User: A leucine on the helix of Defensin-like protein 41, from Arabidopsis, lies amid the site covered by a 93-residue minibinder.

The target sequence is MTQGKRKHPCDLKNPSKRAPPATCNKPNGAILCGDFCLHEGYNIGKCVMRRTGKACICSQCEGW

The starting binder is HLKLMKIAYDHEMSRKLARRLERILNREVRRHVGRDVSARVSREKDGTFAVTVRRKKPDISRREKRRLQRRSMRVFRKGHKTIQRLAAESANQ

Modelled complex:
């Protein structure tokens, strides 16, 4: 189910291209992930659990 | 408002502690980033919390926006231990 007529950039989840694999395992991982995502042109970085561990996922926004 | 950044944490936070963190972060961002900049602590649908930094007046250049983002990130790096302590305190309630 889509959240509108077309996919909004905020609906896209993109792995950080620059964050090292262990970024989200560090005590300050959320901050580091956010920093990497900001430098990649996003507004949000979030550490998400995957099969191989936590991955840093970037997004443009939440909400409008 | 212009959203400068949002940091999504993996922790829950009680309303009381969220308001306390919000006051602390607002003081720090106004002091170190800009008088027109504020921080908000919000609860996400899954119960975790996030911090959003916004500037009241959105009319700034791309270069200035990046400058404010860098200064905002510095505030969060300096405040990391405080944020984690409050999140841990909230989890123990």
């Amino acid at each position: 189910m889509t959240q509108g007529k077309r996919k909004h950039p905020c609906d896209l989840k993109n792995p950080s291209k620059r964050a090292p694999p262990a970024t989200c395992n560090k005590p300050n991982g959320a901050i580091l992930c956010g920093d990497f995502c900001l430098h990649e042109g996003y507004n949000i970085g979030k550490c998400v659990m995957r099969r191989t561990g936590k991955a840093c996922i970037c997004s443009q926004c939440e909400g409008w | 408002h212009l959203k400068l950044m949002k940091i999504a944490y993996d922790h829950e936070m009680s309303r009381k502690l969220a308001r306390r963190l919000e006051r602390i972060l607002n003081r720090e961002v106004r002091r170190h980033v800009g008088r027109d900049v504020s921080a908000r602590v919000s609860r996400e649908k899954d119960g975790t919390f996030a911090v959003t930094v916004r500037r009241k007046k959105p009319d700034i250049s791309r270069r200035e926006k990046r400058r404010l983002q860098r200064r905002s990130m510095r505030v969060f790096r300096k405040g990391h231990k405080t944020i984690q302590r409050l999140a841990a305190e909230s989890a123990n309630q």

How do they fit together?

Model: That leucine, target Leu38, meets Met5 on the binder's first strand and Gln69 on its second helix. The binder strand also lies against target Ile44 and Lys46. All structures here are modeled, so every effect on binding is a prediction rather than a measurement.

User: In the first round, what does A8L+F76G do to the binder?

Model: Ala8, on the first strand, rests against target Lys46, while Phe76, on the second helix, grazes target Ile31. The pair is predicted to weaken binding. No reliable pose emerges; glycine may destabilize the helix, but neither substitution is tested alone.

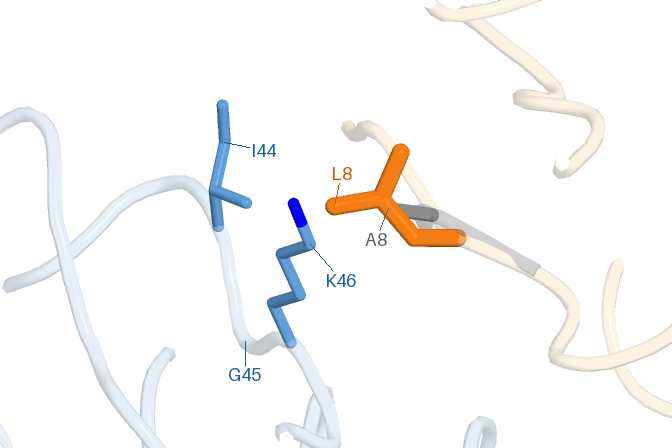
A8L is shown beside target Ile44, Gly45 and Lys46, with the old side chain gray, the new one orange and target residues blue. Dashes in these pictures mark polar contacts in a single prediction; the text follows the consensus of the predictions, so the two can differ.

User: What about K6I+E44H?

Model: Binder Lys6 contacts target Ile44 and forms a salt bridge with target Glu62, an acid that also lies near Glu44 of the binder's second strand. The change is predicted to be neutral. Ile6 lies against both target residues, and His44 brushes target Trp64. Losing an attraction may offset removing a repulsion.

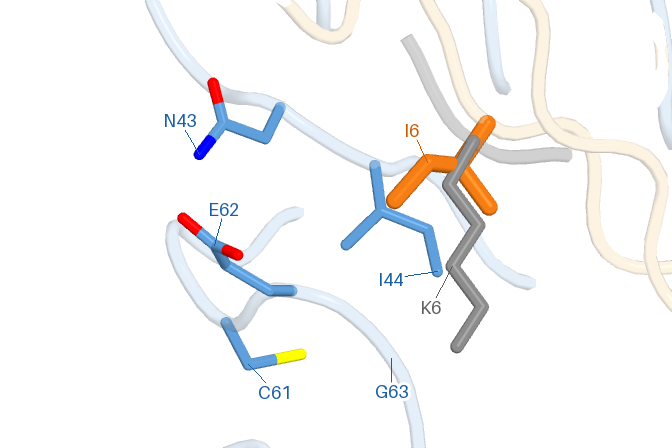
K6I appears with target Asn43, Ile44 and Glu62.

User: And D10V+Q84I?

Model: Asp10, in a binder loop, pairs with target Lys54, and Gln84 on the second helix just reaches target Pro27. The predicted effect is negative. The binder cannot be placed with confidence, though valine's inability to form the salt bridge is a plausible cause.

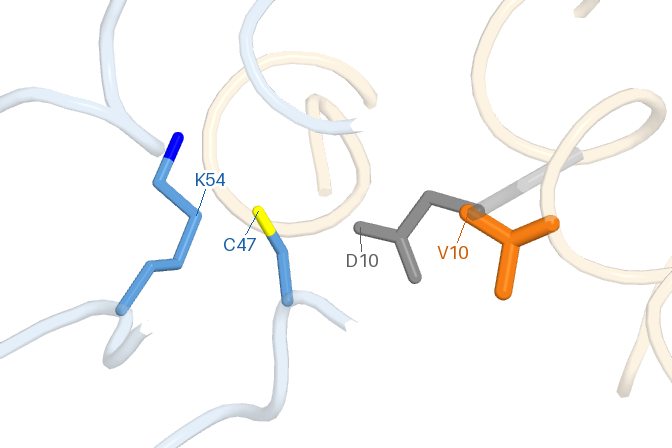
D10V is drawn near target Cys47 and Lys54.

User: How does D10T+M73Q fare?

Model: It replaces the same aspartate along with Met73, which lies across target Gly34 and Asp35 from the second helix. This variant is expected to be a weaker binder. Its pose is uncertain, so the cost could come from the missing charge, the loss of nonpolar cover over the glycine, or both.

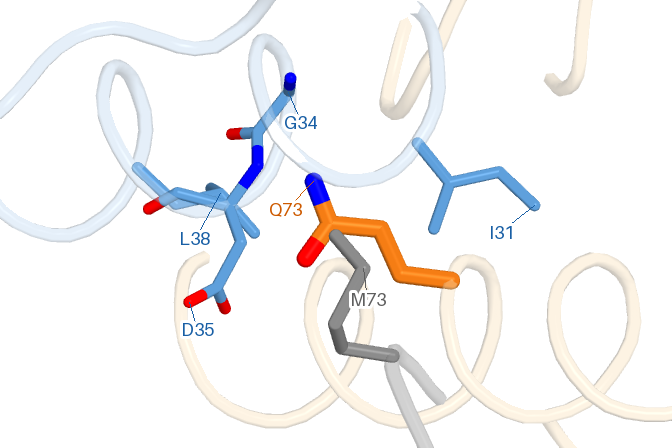
M73Q is shown with target Ile31, Gly34, Asp35 and Leu38.

User: What happens with R77F+H80N?

Model: On the binder's second helix, Arg77 forms a salt bridge with target Asp35, and His80 contacts target Asn28 and Ile31. Replacing both is predicted to be deleterious. There is no dependable pose to inspect, but phenylalanine cannot pair with an acid, and asparagine may cover less surface than histidine.

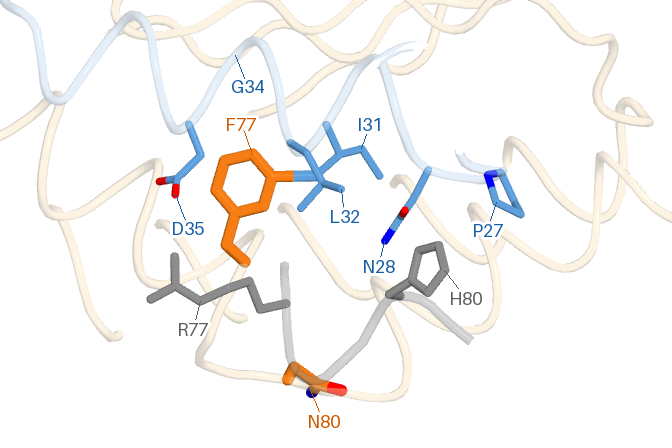
R77F+H80N appears with target Asn28, Ile31 and Asp35.

User: And I7V+R77E?

Model: Ile7, on the first strand, touches target Ala30, while Arg77 has its bridge to target Asp35. Predicted binding is about unchanged, so the start remains the running best. Val7 contacts target Ala30 and Ile31, and Glu77 only skims the latter. A new salt bridge from binder Asp46 to target Lys46 may compensate for the lost one.

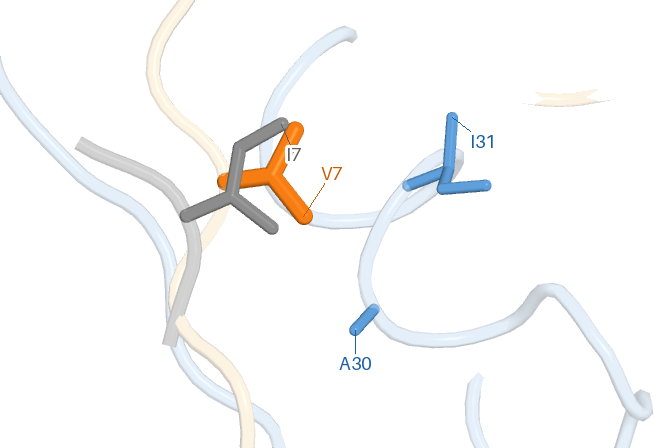
I7V is drawn beside target Ala30 and Ile31.

User: What does K3L+A8W do?

Model: On the first strand, Lys3 has only glancing contact with target Glu62, and Ala8 sits against target Lys46. Together the substitutions are predicted to boost binding greatly, and this becomes the running best. Leu3 settles against target Glu62, and Trp8 spans target Ile44, Lys46 and Trp64. Binder Ile7 gains target Ile31, binder Arg54 pairs with target Glu62, and binder Arg66 hydrogen-bonds to the backbone of target Gly41. Extra nonpolar burial probably helps, though the credit cannot be divided.

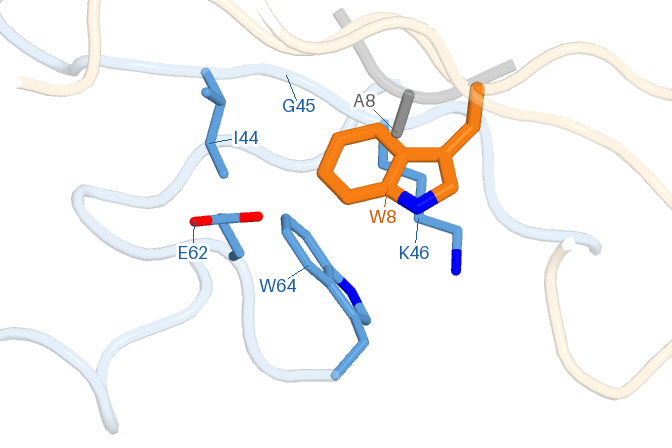
A8W is shown among target Ile44, Lys46, Glu62 and Trp64.

User: From there, what about I7P+R70Y?

Model: Binder Ile7 now contacts target Ala30 and Ile31, while Arg70 on the second helix grazes target Leu38. The combination is predicted to diminish binding. Pro7 keeps only target Ile31, Tyr70 remains marginal, and binder Arg66 loses target Gly41. Proline lacks a backbone NH and may distort the strand.

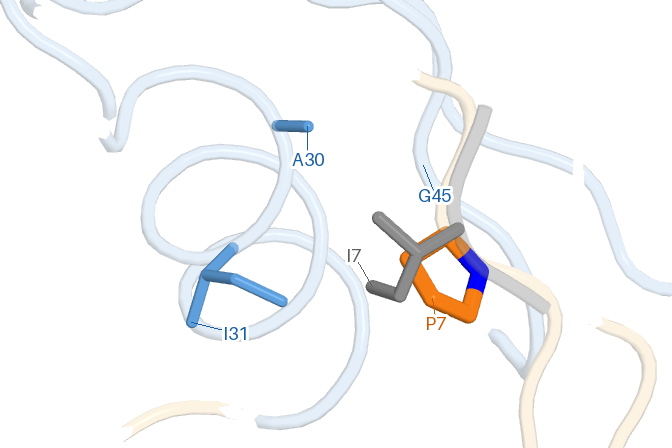
I7P appears with target Ala30, Ile31 and Gly45.

User: And W8R+Q69V?

Model: Binder Trp8 covers target Ile44, Lys46 and Trp64, and binder Gln69 touches target Leu38 while hydrogen-bonding to target Asn43. The predicted effect is strongly negative, with no trustworthy pose. Arginine may be repelled by target Lys46, and valine both lacks a hydrogen-bonding side chain and suits helices poorly.

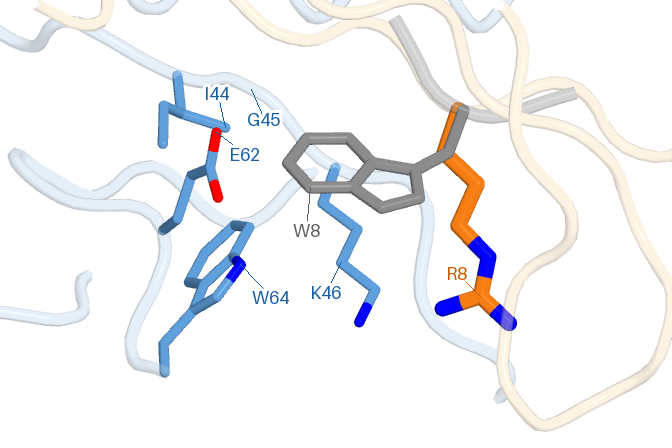
W8R is drawn with target Ile44, Lys46 and Trp64.

User: How does K6N+R66L compare?

Model: Binder Lys6 pairs with target Glu62. Arg66, on the second helix, leans on target Leu38 and hydrogen-bonds to the target backbone at Gly41 and Tyr42. This variant is expected to be a much weaker binder. Asn6 touches target Ile44 instead, Leu66 scarcely reaches target Leu38, and binder Arg54 also loses its bridge to target Glu62. Shedding these polar links together probably explains the drop.

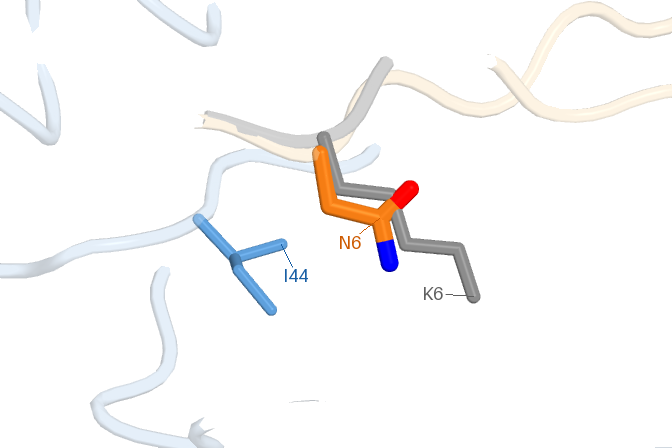
K6N is shown beside target Ile44, with the old binder laid onto the new pose.

User: What about M5R+R70G?

Model: In the running best, Met5 lightly touches target Asn43 and Ile44, and Arg70 brushes target Leu38. The pair is predicted to weaken binding sharply. Arg5 contacts target Leu38 and hydrogen-bonds to the backbone of target Gly34, but binder Lys6 loses its salt bridge and binder Arg66 its hold on target Gly41. A partly buried charge or a glycine-loosened helix could be responsible.

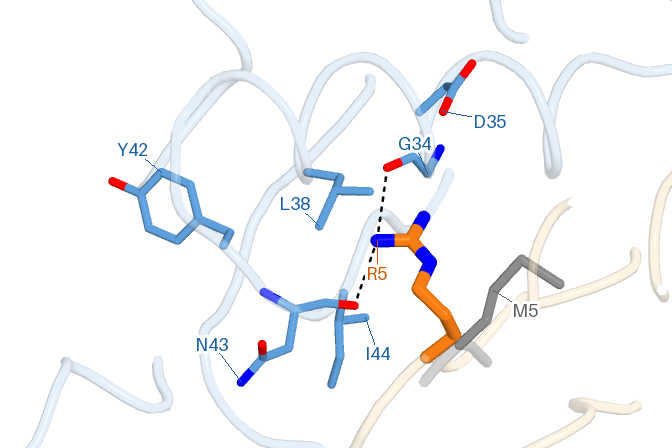
M5R appears among target Gly34, Leu38, Asn43 and Ile44.

User: What happens with W8A+Y9F?

Model: Binder Trp8 lies over target Ile44, Lys46 and Trp64, and its neighbor Tyr9 hardly meets target Ile31. The change is predicted to be beneficial, giving a new running best. Ala8 touches target Lys46 and makes a backbone hydrogen bond with target Gly45, while Phe9 rests on target Ala30 and Ile31. Binder Leu3 gains target Asn43 and Ile44, and binder Met5 regains target Leu38, although binder Arg66 loses its bonds to the target backbone. Closer strand pairing and a better match to the nonpolar patch may outweigh the tryptophan's contacts.

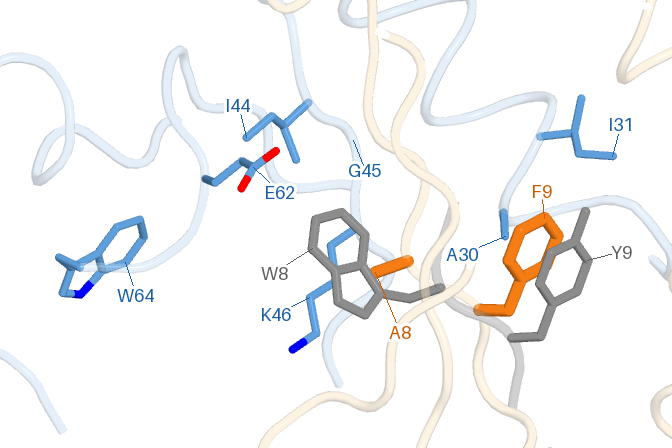
W8A+Y9F is shown with target Ala30, Ile31, Gly45 and Lys46.

User: And K6L+A8Y on that design?

Model: Binder Lys6 makes backbone hydrogen bonds with target Asn43 and Gly45 and touches target Ile44 and Glu62; binder Ala8 meets target Gly45 and Lys46. The predicted effect is neutral, and neither substitution is kept. Leu6 preserves the lysine's contacts, Tyr8 adds target Ile44 and Trp64, and binder Ile7 loses target Ile31. The backbone pairing survives, which may explain the tolerance.

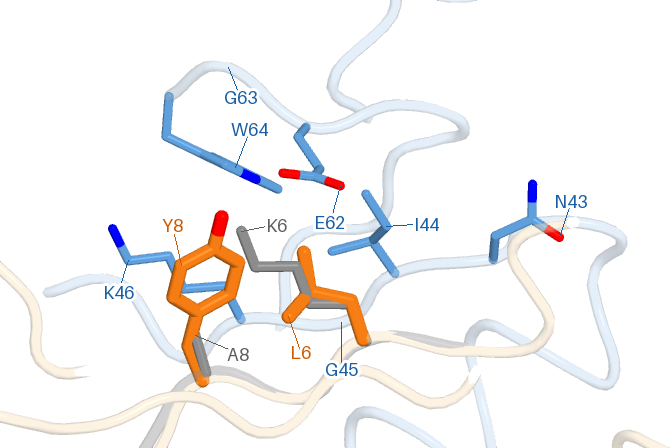
K6L+A8Y is drawn with target Asn43, Ile44, Gly45, Lys46, Glu62 and Trp64.

User: What does R66V+R77Q do?

Model: Binder Arg66 now only skims target Leu38 and His39, while binder Arg77 pairs with target Asp35. Binding is predicted to stay about level, so the running best stands. Val66 has no consistent target contact, Gln77 hydrogen-bonds to target Asp35, and binder Arg70 gains target His39. An uncharged polar partner seems adequate for that acid.

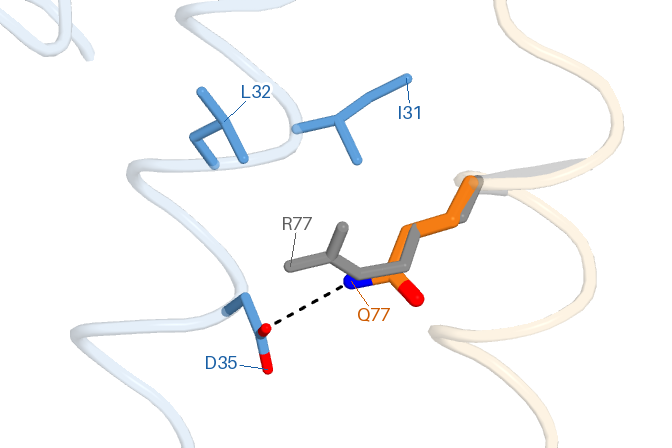
R77Q appears beside target Ile31, Leu32 and Asp35.

User: How about A8V+F76L?

Model: Binder Ala8 bonds to the backbone of target Gly45 and touches target Lys46, and binder Phe76 now rests on target Ile31. These substitutions are predicted to strengthen binding and are carried forward. Val8 keeps alanine's contacts, Leu76 only grazes target Ile31, and binder Ile7 shifts from target Ile31 to Gly34. The contacts do not clearly explain the gain, though valine's preference for strands may contribute.

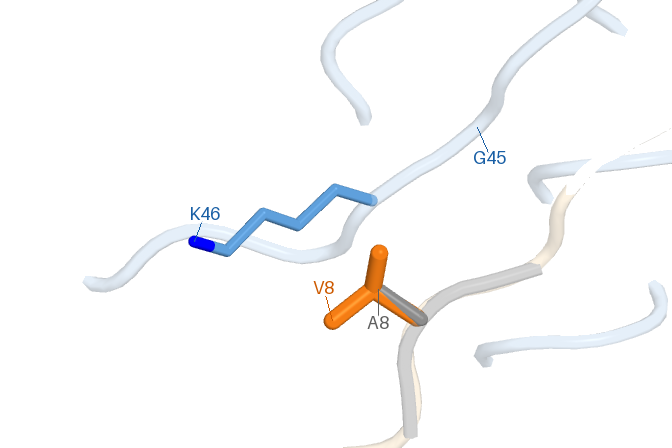
A8V is shown next to target Gly45 and Lys46.

User: And L4S+M5V?

Model: On the first strand, Leu4 brushes target Leu38 and Asn43, and Met5 lies against target Leu38. The pair is predicted to be severely deleterious. No convincing pose results; serine may support the strand less well, and valine may be too short to reach the target leucine.

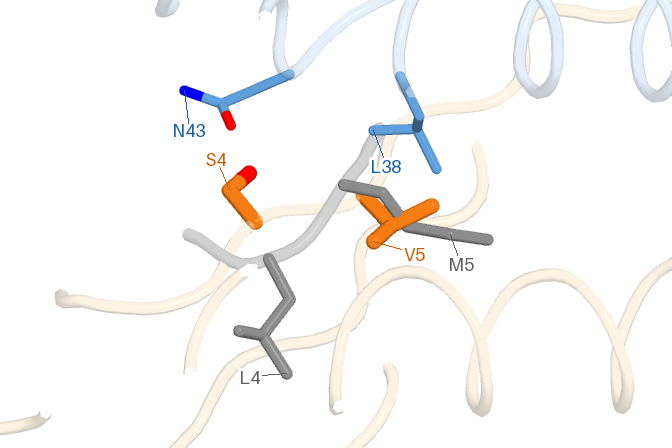
L4S+M5V is drawn near target Leu38 and Asn43, with the variant laid onto the earlier design's pose.

User: Which design ranks highest overall?

Model: The one carrying K3L+A8V+Y9F+F76L relative to the start. It is expected to be a far stronger binder than the starting design, and its modeled interface is confident.

Its sequence is HLLLMKIVFDHEMSRKLARRLERILNREVRRHVGRDVSARVSREKDGTFAVTVRRKKPDISRREKRRLQRRSMRVLRKGHKTIQRLAAESANQ

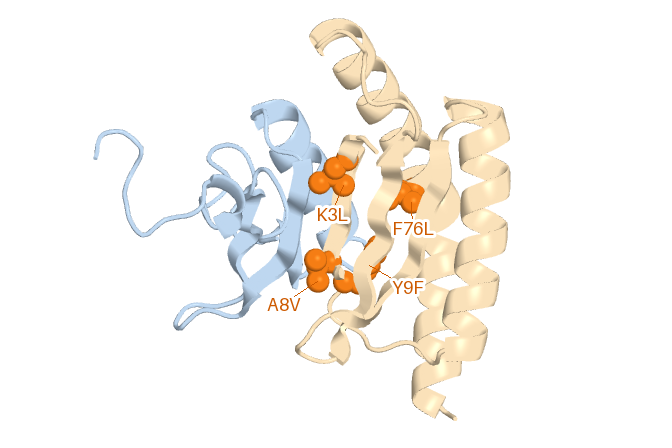
The whole final complex has the target in pale blue and the binder in pale orange, with side chains that differ from the start as orange spheres.

User: What does this target want from a binder?

Model: The predictions favor a binder strand whose backbone at positions 6 and 8 pairs with target Asn43 and Gly45. Around it they favor nonpolar side chains: Leu3 by target Ile44, Met5 on target Leu38, and Ile7 and Phe9 over target Ala30, Ile31 and Gly34. Position 8 accepts aromatics, but compact valine is enough.

On the binder's helix, the preferred design keeps Gln69 bonded to target Asn43, Met73 over target Gly34 and Leu38, and His80 against target Asn28, while position 77 tolerates other polar residues. Complementary charges surround these contacts, with binder Asp10 at target Lys54, binder Asp46 at target Lys46, and binder Lys6 and Arg54 at target Glu62.

The predictions disfavor binders with proline in the strand, glycine in the helix, arginine at 5 or 8, shortened side chains at 4 and 5, no Asp10, or several polar links removed at once. Because substitutions come in pairs, each of these preferences remains an inference.